Target, ADP-ribosylation factor 1-like from Haliotis: MGAGCSSDNNVIRASTASLQDNETTPFKILILGPSNAGKTYLLYSWLLEVKGVHSTKPTEEFNVETVESKSGDKFTVWDLSGALRHHRKRKFYEGTQGIVFVYDASTDSKPAKDDLQLLLEERFVQDVPLMIVANQLKEHDTPSEEDLLNNLGVKQDLVNRHWCLTRVRLKSQQDIDGAICDLQRLVTK

Starting design, a 67-residue minibinder: GSSRRSRISEDVKRELRELLKDQLEERGLKGTGIFRRLLREFSEAQDDEFSSASEAFQYIKRVLKRF

The site ran from the target's Ser35–Gly38 loop into a helix bearing Thr40, Tyr41, Tyr44 and Leu48, flanked by Lys171 and a loop around Pro58. The binder laid helix 1 along this surface, with helix 3 alongside. All structures and binding effects here were computed, and it would take experiments to confirm them. Each round was compared with the parent, the best design up to that point.

Round 1 combined L19V and K21E in helix 1, and predicted binding was reduced. The binder's Leu19 had rested against the target's Tyr41, Tyr44 and Leu48, whereas the shorter valine reached only Tyr41. Glu21 removed a like-charge pairing with target Lys171 but formed no lasting contact. Lost hydrophobic packing was the likelier cause, though the two substitutions were not separated.

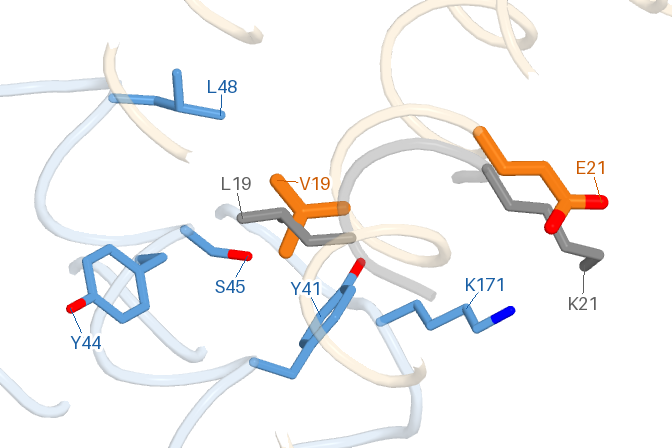
L19V and K21E near target Tyr41, Tyr44, Leu48 and Lys171, with old side chains gray, new ones orange and target residues blue. The close-ups each come from a single predicted structure, whose polar contacts are dashed; the text counts only contacts that most of the models share.

L19F, alone in round 2, also reduced predicted binding. Phenylalanine kept leucine's partners and added target Ser45, so lost contacts did not explain the result. Perhaps a rigid ring fitted this stretch of helix less comfortably than a branched aliphatic chain.

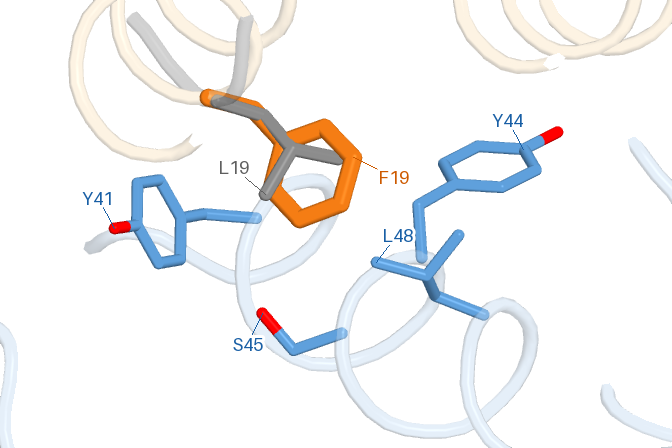
L19F beside target Tyr41, Tyr44, Ser45 and Leu48.

With E15Q and D22I in round 3, predicted binding fell. In helix 1, Glu15 had hydrogen-bonded to the backbone of target Lys39, Thr40 and Tyr41, while Asp22 had bonded to target Tyr41 and formed a salt bridge with Lys171. Without these carboxylates the binder was modelled in a different pose, near target Trp78 and Phe92, suggesting that one or both acids had anchored it.

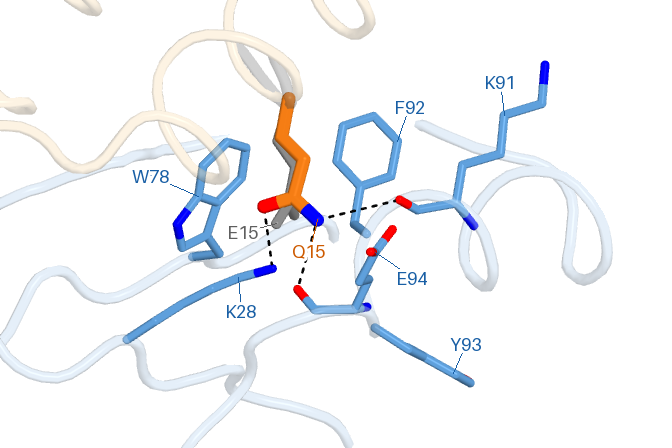
E15Q near target Lys28, Trp78, Lys91, Phe92 and Glu94, with the old binder laid onto the new pose.

Round 4 made L64I in helix 3 and left predicted binding essentially unchanged. Both isomers merely grazed target Leu48, so their shapes probably mattered little. The substitution was not kept.

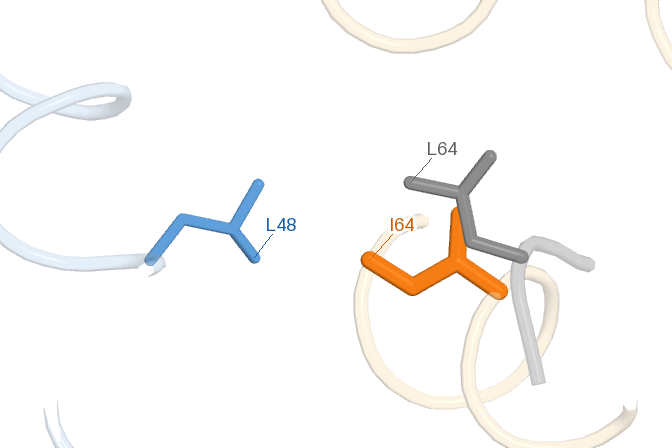
L64I next to target Leu48.

In round 5, L16I and S52D together reduced predicted binding. Ile16 in helix 1 still lay against target Thr40 and Tyr44, and Asp52, in a binder loop, still met target Pro58. The contacts offered no explanation, although β-branching within a helix or a charge beside proline could have carried a cost.

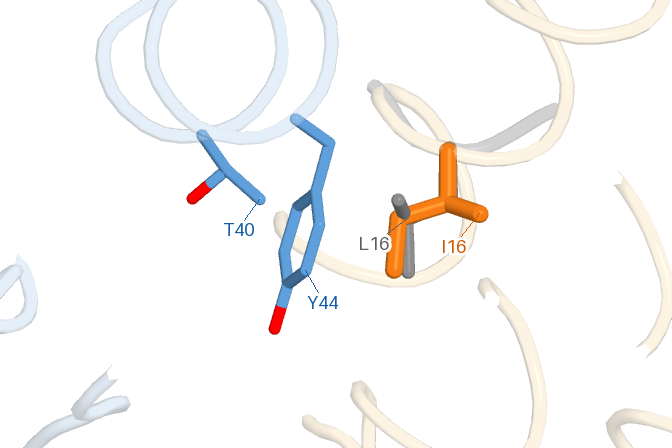
L16I with target Thr40 and Tyr44.

Round 6 paired R7Y with V12L, and predicted binding dropped sharply. The binder's loop residue Arg7 had only brushed target Glu60, while tyrosine spread across Pro58, Thr59 and Glu60. In helix 1, Leu12 pressed on target Thr40, which valine had scarcely reached, and the binder's Glu15 lost its bond to the target's Lys39 backbone. Extra bulk near that glutamate may have disturbed it, but neither substitution was tested alone.

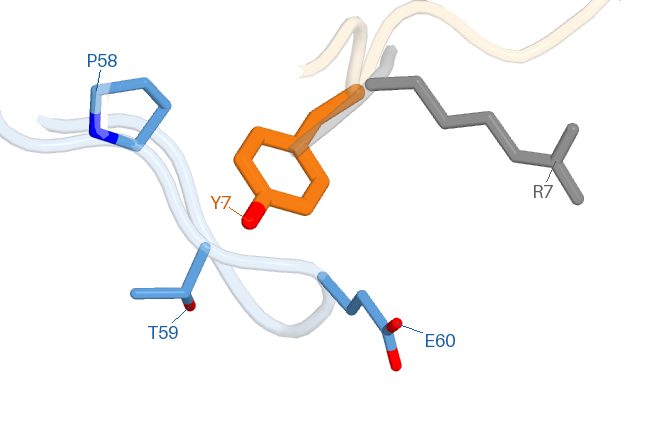
R7Y alongside target Pro58, Thr59 and Glu60.

L19Y and L64I, in round 7, greatly reduced predicted binding. The binder's Tyr19 gained target Ser45 but gave up Tyr44, and target Leu48 gained firmer contact with binder Ile64 while losing Gln23. Since L64I alone had been neutral, the tyrosine was the probable cause, presumably too long and polar for leucine's place.

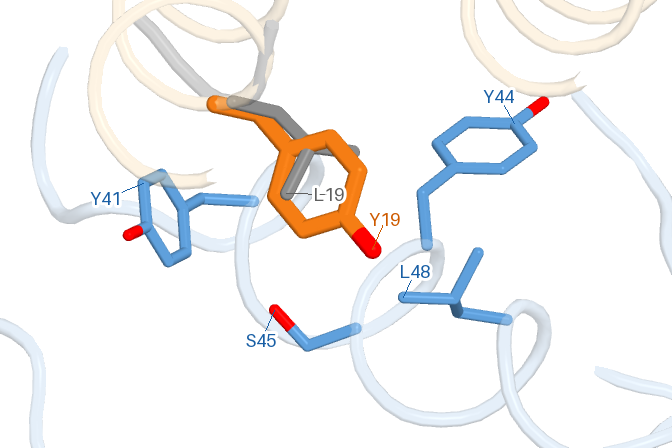
L19Y among target Tyr41, Tyr44, Ser45 and Leu48.

Round 8 brought V12L together with L16D, and predicted binding was much reduced. The binder could not be placed reliably, so there were no new contacts to interpret. Its Leu16 had covered target Thr40 and Tyr44, where burying an aspartate would likely be costly, and Leu12 may have added to the trouble.

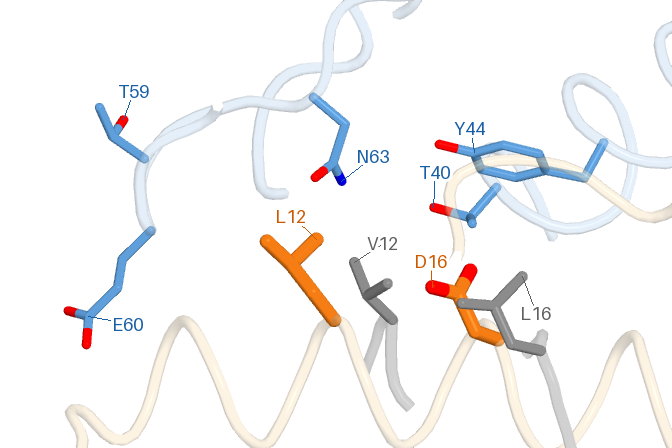
L16D and V12L laid onto the earlier design's pose, near target Thr40, Tyr44 and Asn63.

After V12A in round 9, predicted binding stayed about the same. Alanine settled against target Thr40, while the binder's Glu15 gained packing with target Tyr41 and its Ser54 bonded to target Glu65. A smaller side chain was evidently tolerated, but the added contacts brought no clear benefit, and the starting design remained the parent.

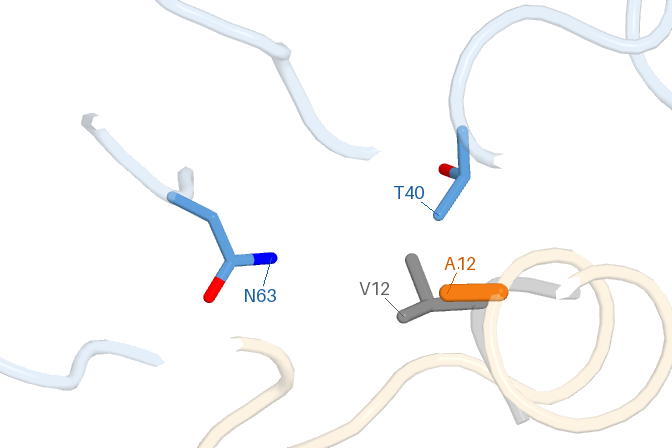
V12A beside target Thr40 and Asn63.

Round 10 introduced R7F and S43D, which improved predicted binding. The binder's Phe7 lay against target Thr59 and Glu60, on a loop that arginine had hardly touched. Position 43, in helix 2, made no persistent target contact before or after. The ring's packing was the more visible explanation, though an indirect effect of the aspartate could not be excluded. Both substitutions passed into the new parent.

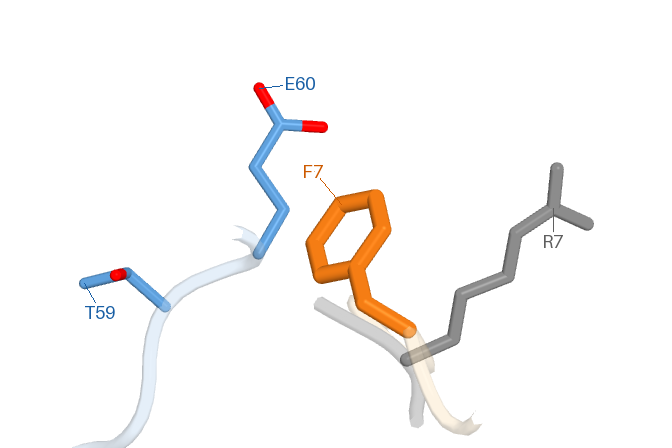
R7F with target Thr59 and Glu60.

F7H and L19W followed in round 11, with a large reduction in predicted binding. No dependable pose emerged. Tryptophan plausibly overfilled the space by target Tyr41, Tyr44 and Leu48, in keeping with the other rings tried there, while histidine may have replaced the phenylalanine's loop packing poorly.

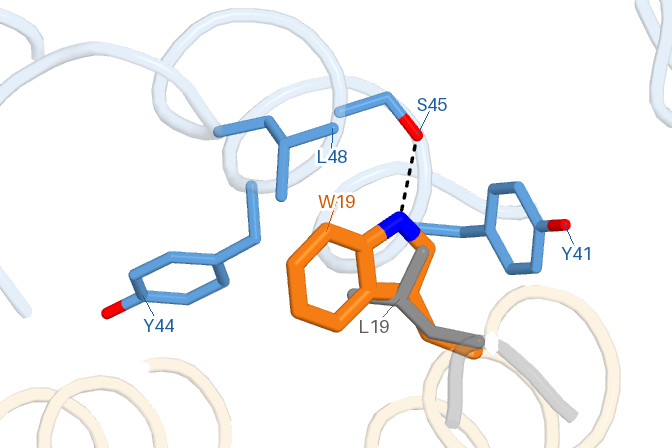
L19W near target Tyr41, Tyr44, Ser45 and Leu48.

Round 12 tested E15H alone, and predicted binding fell steeply. The parent's glutamate had fitted against target Gly38 and Thr40 and hydrogen-bonded to the backbone of Thr40 and Tyr41, whereas histidine only skimmed this patch. The first turn of a helix exposes backbone NH groups that suit an anion, and a mostly neutral imidazole probably could not satisfy them.

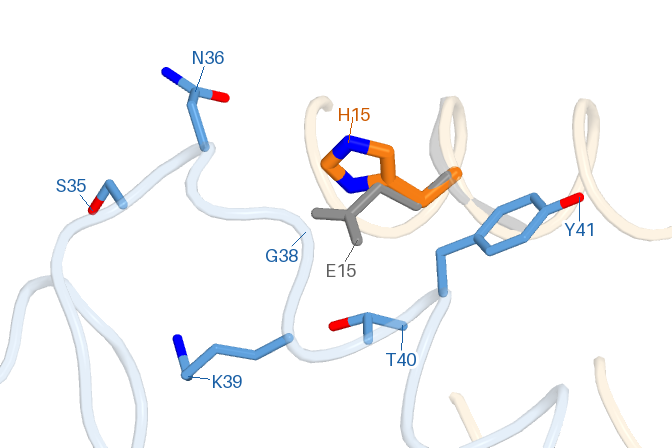
E15H by target Gly38, Lys39, Thr40 and Tyr41.

In round 13, Q23S with S54D reduced predicted binding. Shortening Gln23 in helix 1 removed most of its contact with target Leu48. Asp54 in helix 3 bonded to target Ser55 but brought a negative charge close to target Glu65. The binder's Phe7 and Ser52 also lost packing against target Glu60 and Pro58, respectively. Looser packing, repulsion or both could have been responsible.

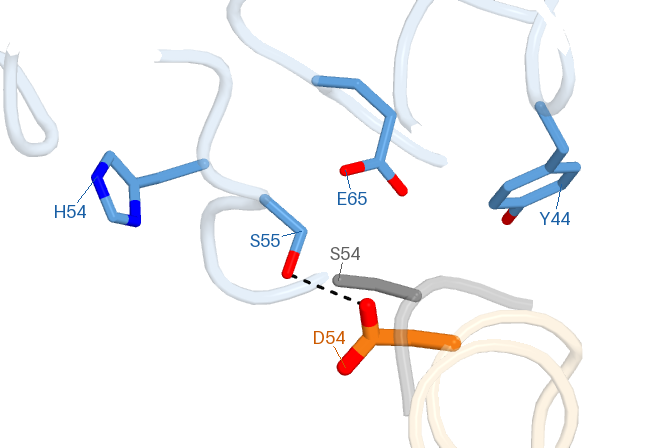
S54D with target Tyr44, His54, Ser55 and Glu65.

V12S, the sole substitution in round 14, improved predicted binding. Where valine had made only glancing contact with target Thr40, serine tucked against it and hydrogen-bonded to both Thr40 and Asn63. The binder's Ala53 also reached Asn63, although its Phe7 lost packing with target Glu60. Since alanine had changed little in the earlier parent, the hydroxyl seemed to matter beyond small size alone. This variant became the parent.

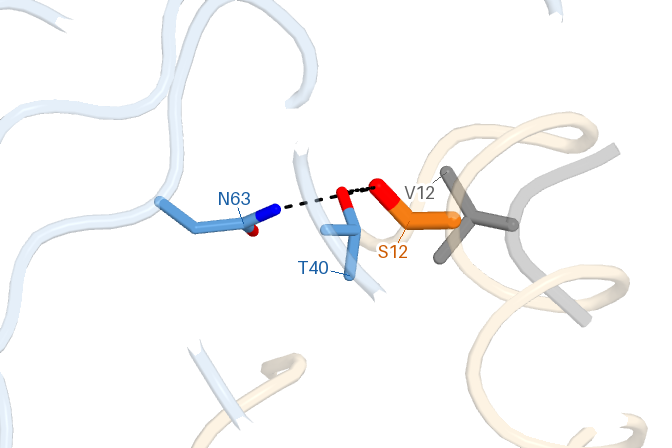
V12S next to target Thr40 and Asn63.

Round 15 combined F7W and L19R, and predicted binding was strongly reduced. The binder's Trp7 kept the backbone hydrogen bond to target Glu60 and covered the loop from Pro58 to Glu60. Its Arg19 bonded to target Tyr41 and Ser45 but lost Tyr44. Those polar bonds probably failed to repay the cost of placing a charge on a hydrophobic patch, although tryptophan's share was unknown.

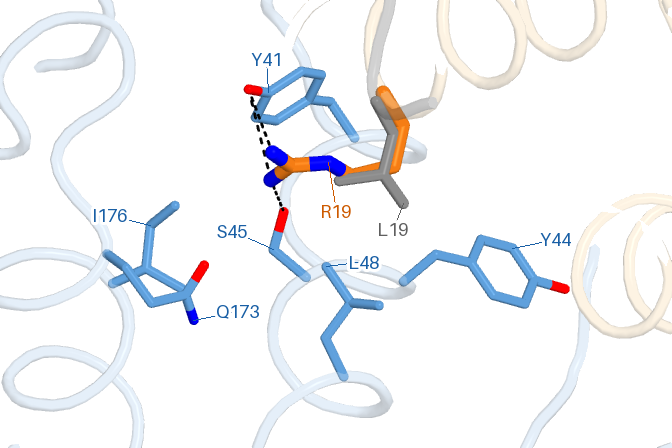
L19R among target Tyr41, Tyr44, Ser45 and Leu48.

With D48N and S52T in round 16, predicted binding improved. Position 48 in helix 2 had no stable target partner in either form. The parent's Ser52 had only brushed target His54, whereas threonine sat against Pro58, whose nonpolar ring may have suited the added methyl group. Removing a negative charge could also have helped, and both substitutions were kept.

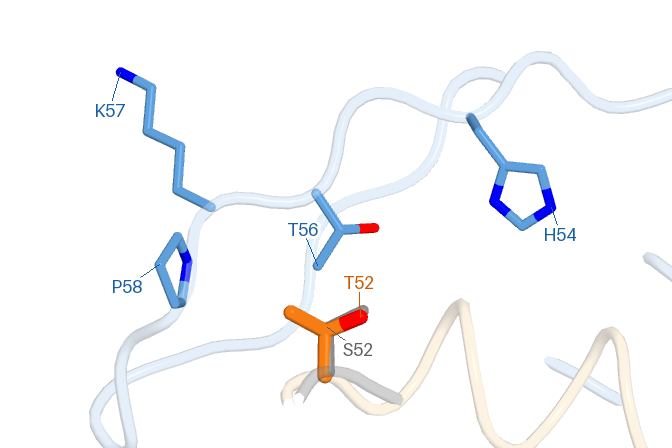
S52T near target His54, Thr56, Lys57 and Pro58.

The best design overall carried R7F, V12S, S43D, D48N and S52T. Its interface was modelled with confidence, and its predicted binding was greatly improved over the start.

Final sequence: GSSRRSFISEDSKRELRELLKDQLEERGLKGTGIFRRLLREFDEAQDNEFSTASEAFQYIKRVLKRF

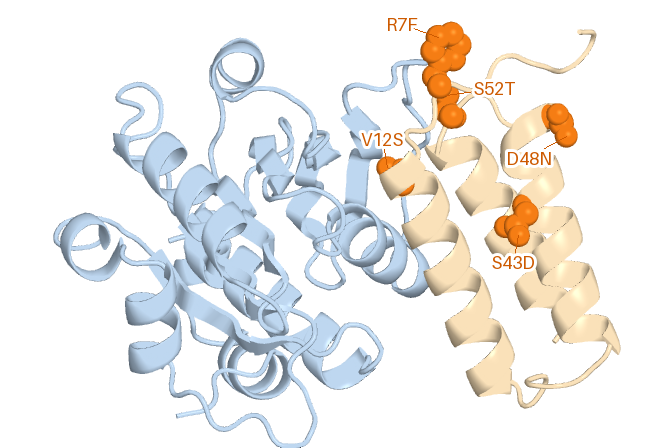
The whole final complex, with the target pale blue, the binder pale orange and side chains that differ from the start as orange spheres.

Against this target, the predictions favored a helix carrying acidic anchors and a closely fitted aliphatic core. The binder's Glu15 met the target backbone from Gly38 to Tyr41, and its Asp22 met target Tyr41 and Lys171. Binder Leu16 and Leu19, supported by Gln23 and Phe57, covered the target helix around Tyr44 and Leu48. Around that core, the predictions favored a small hydroxyl side chain at binder position 12 and, on evidence from paired substitutions only, phenylalanine at 7 and threonine at 52 against the target's Pro58 loop.

They disfavored replacing the binder's Glu15 or putting a ring at 19. Judging from paired substitutions, valine or arginine at 19, isoleucine or aspartate at 16, leucine at 12, loss of the acid at 22 and an acid facing target Glu65 were also best avoided.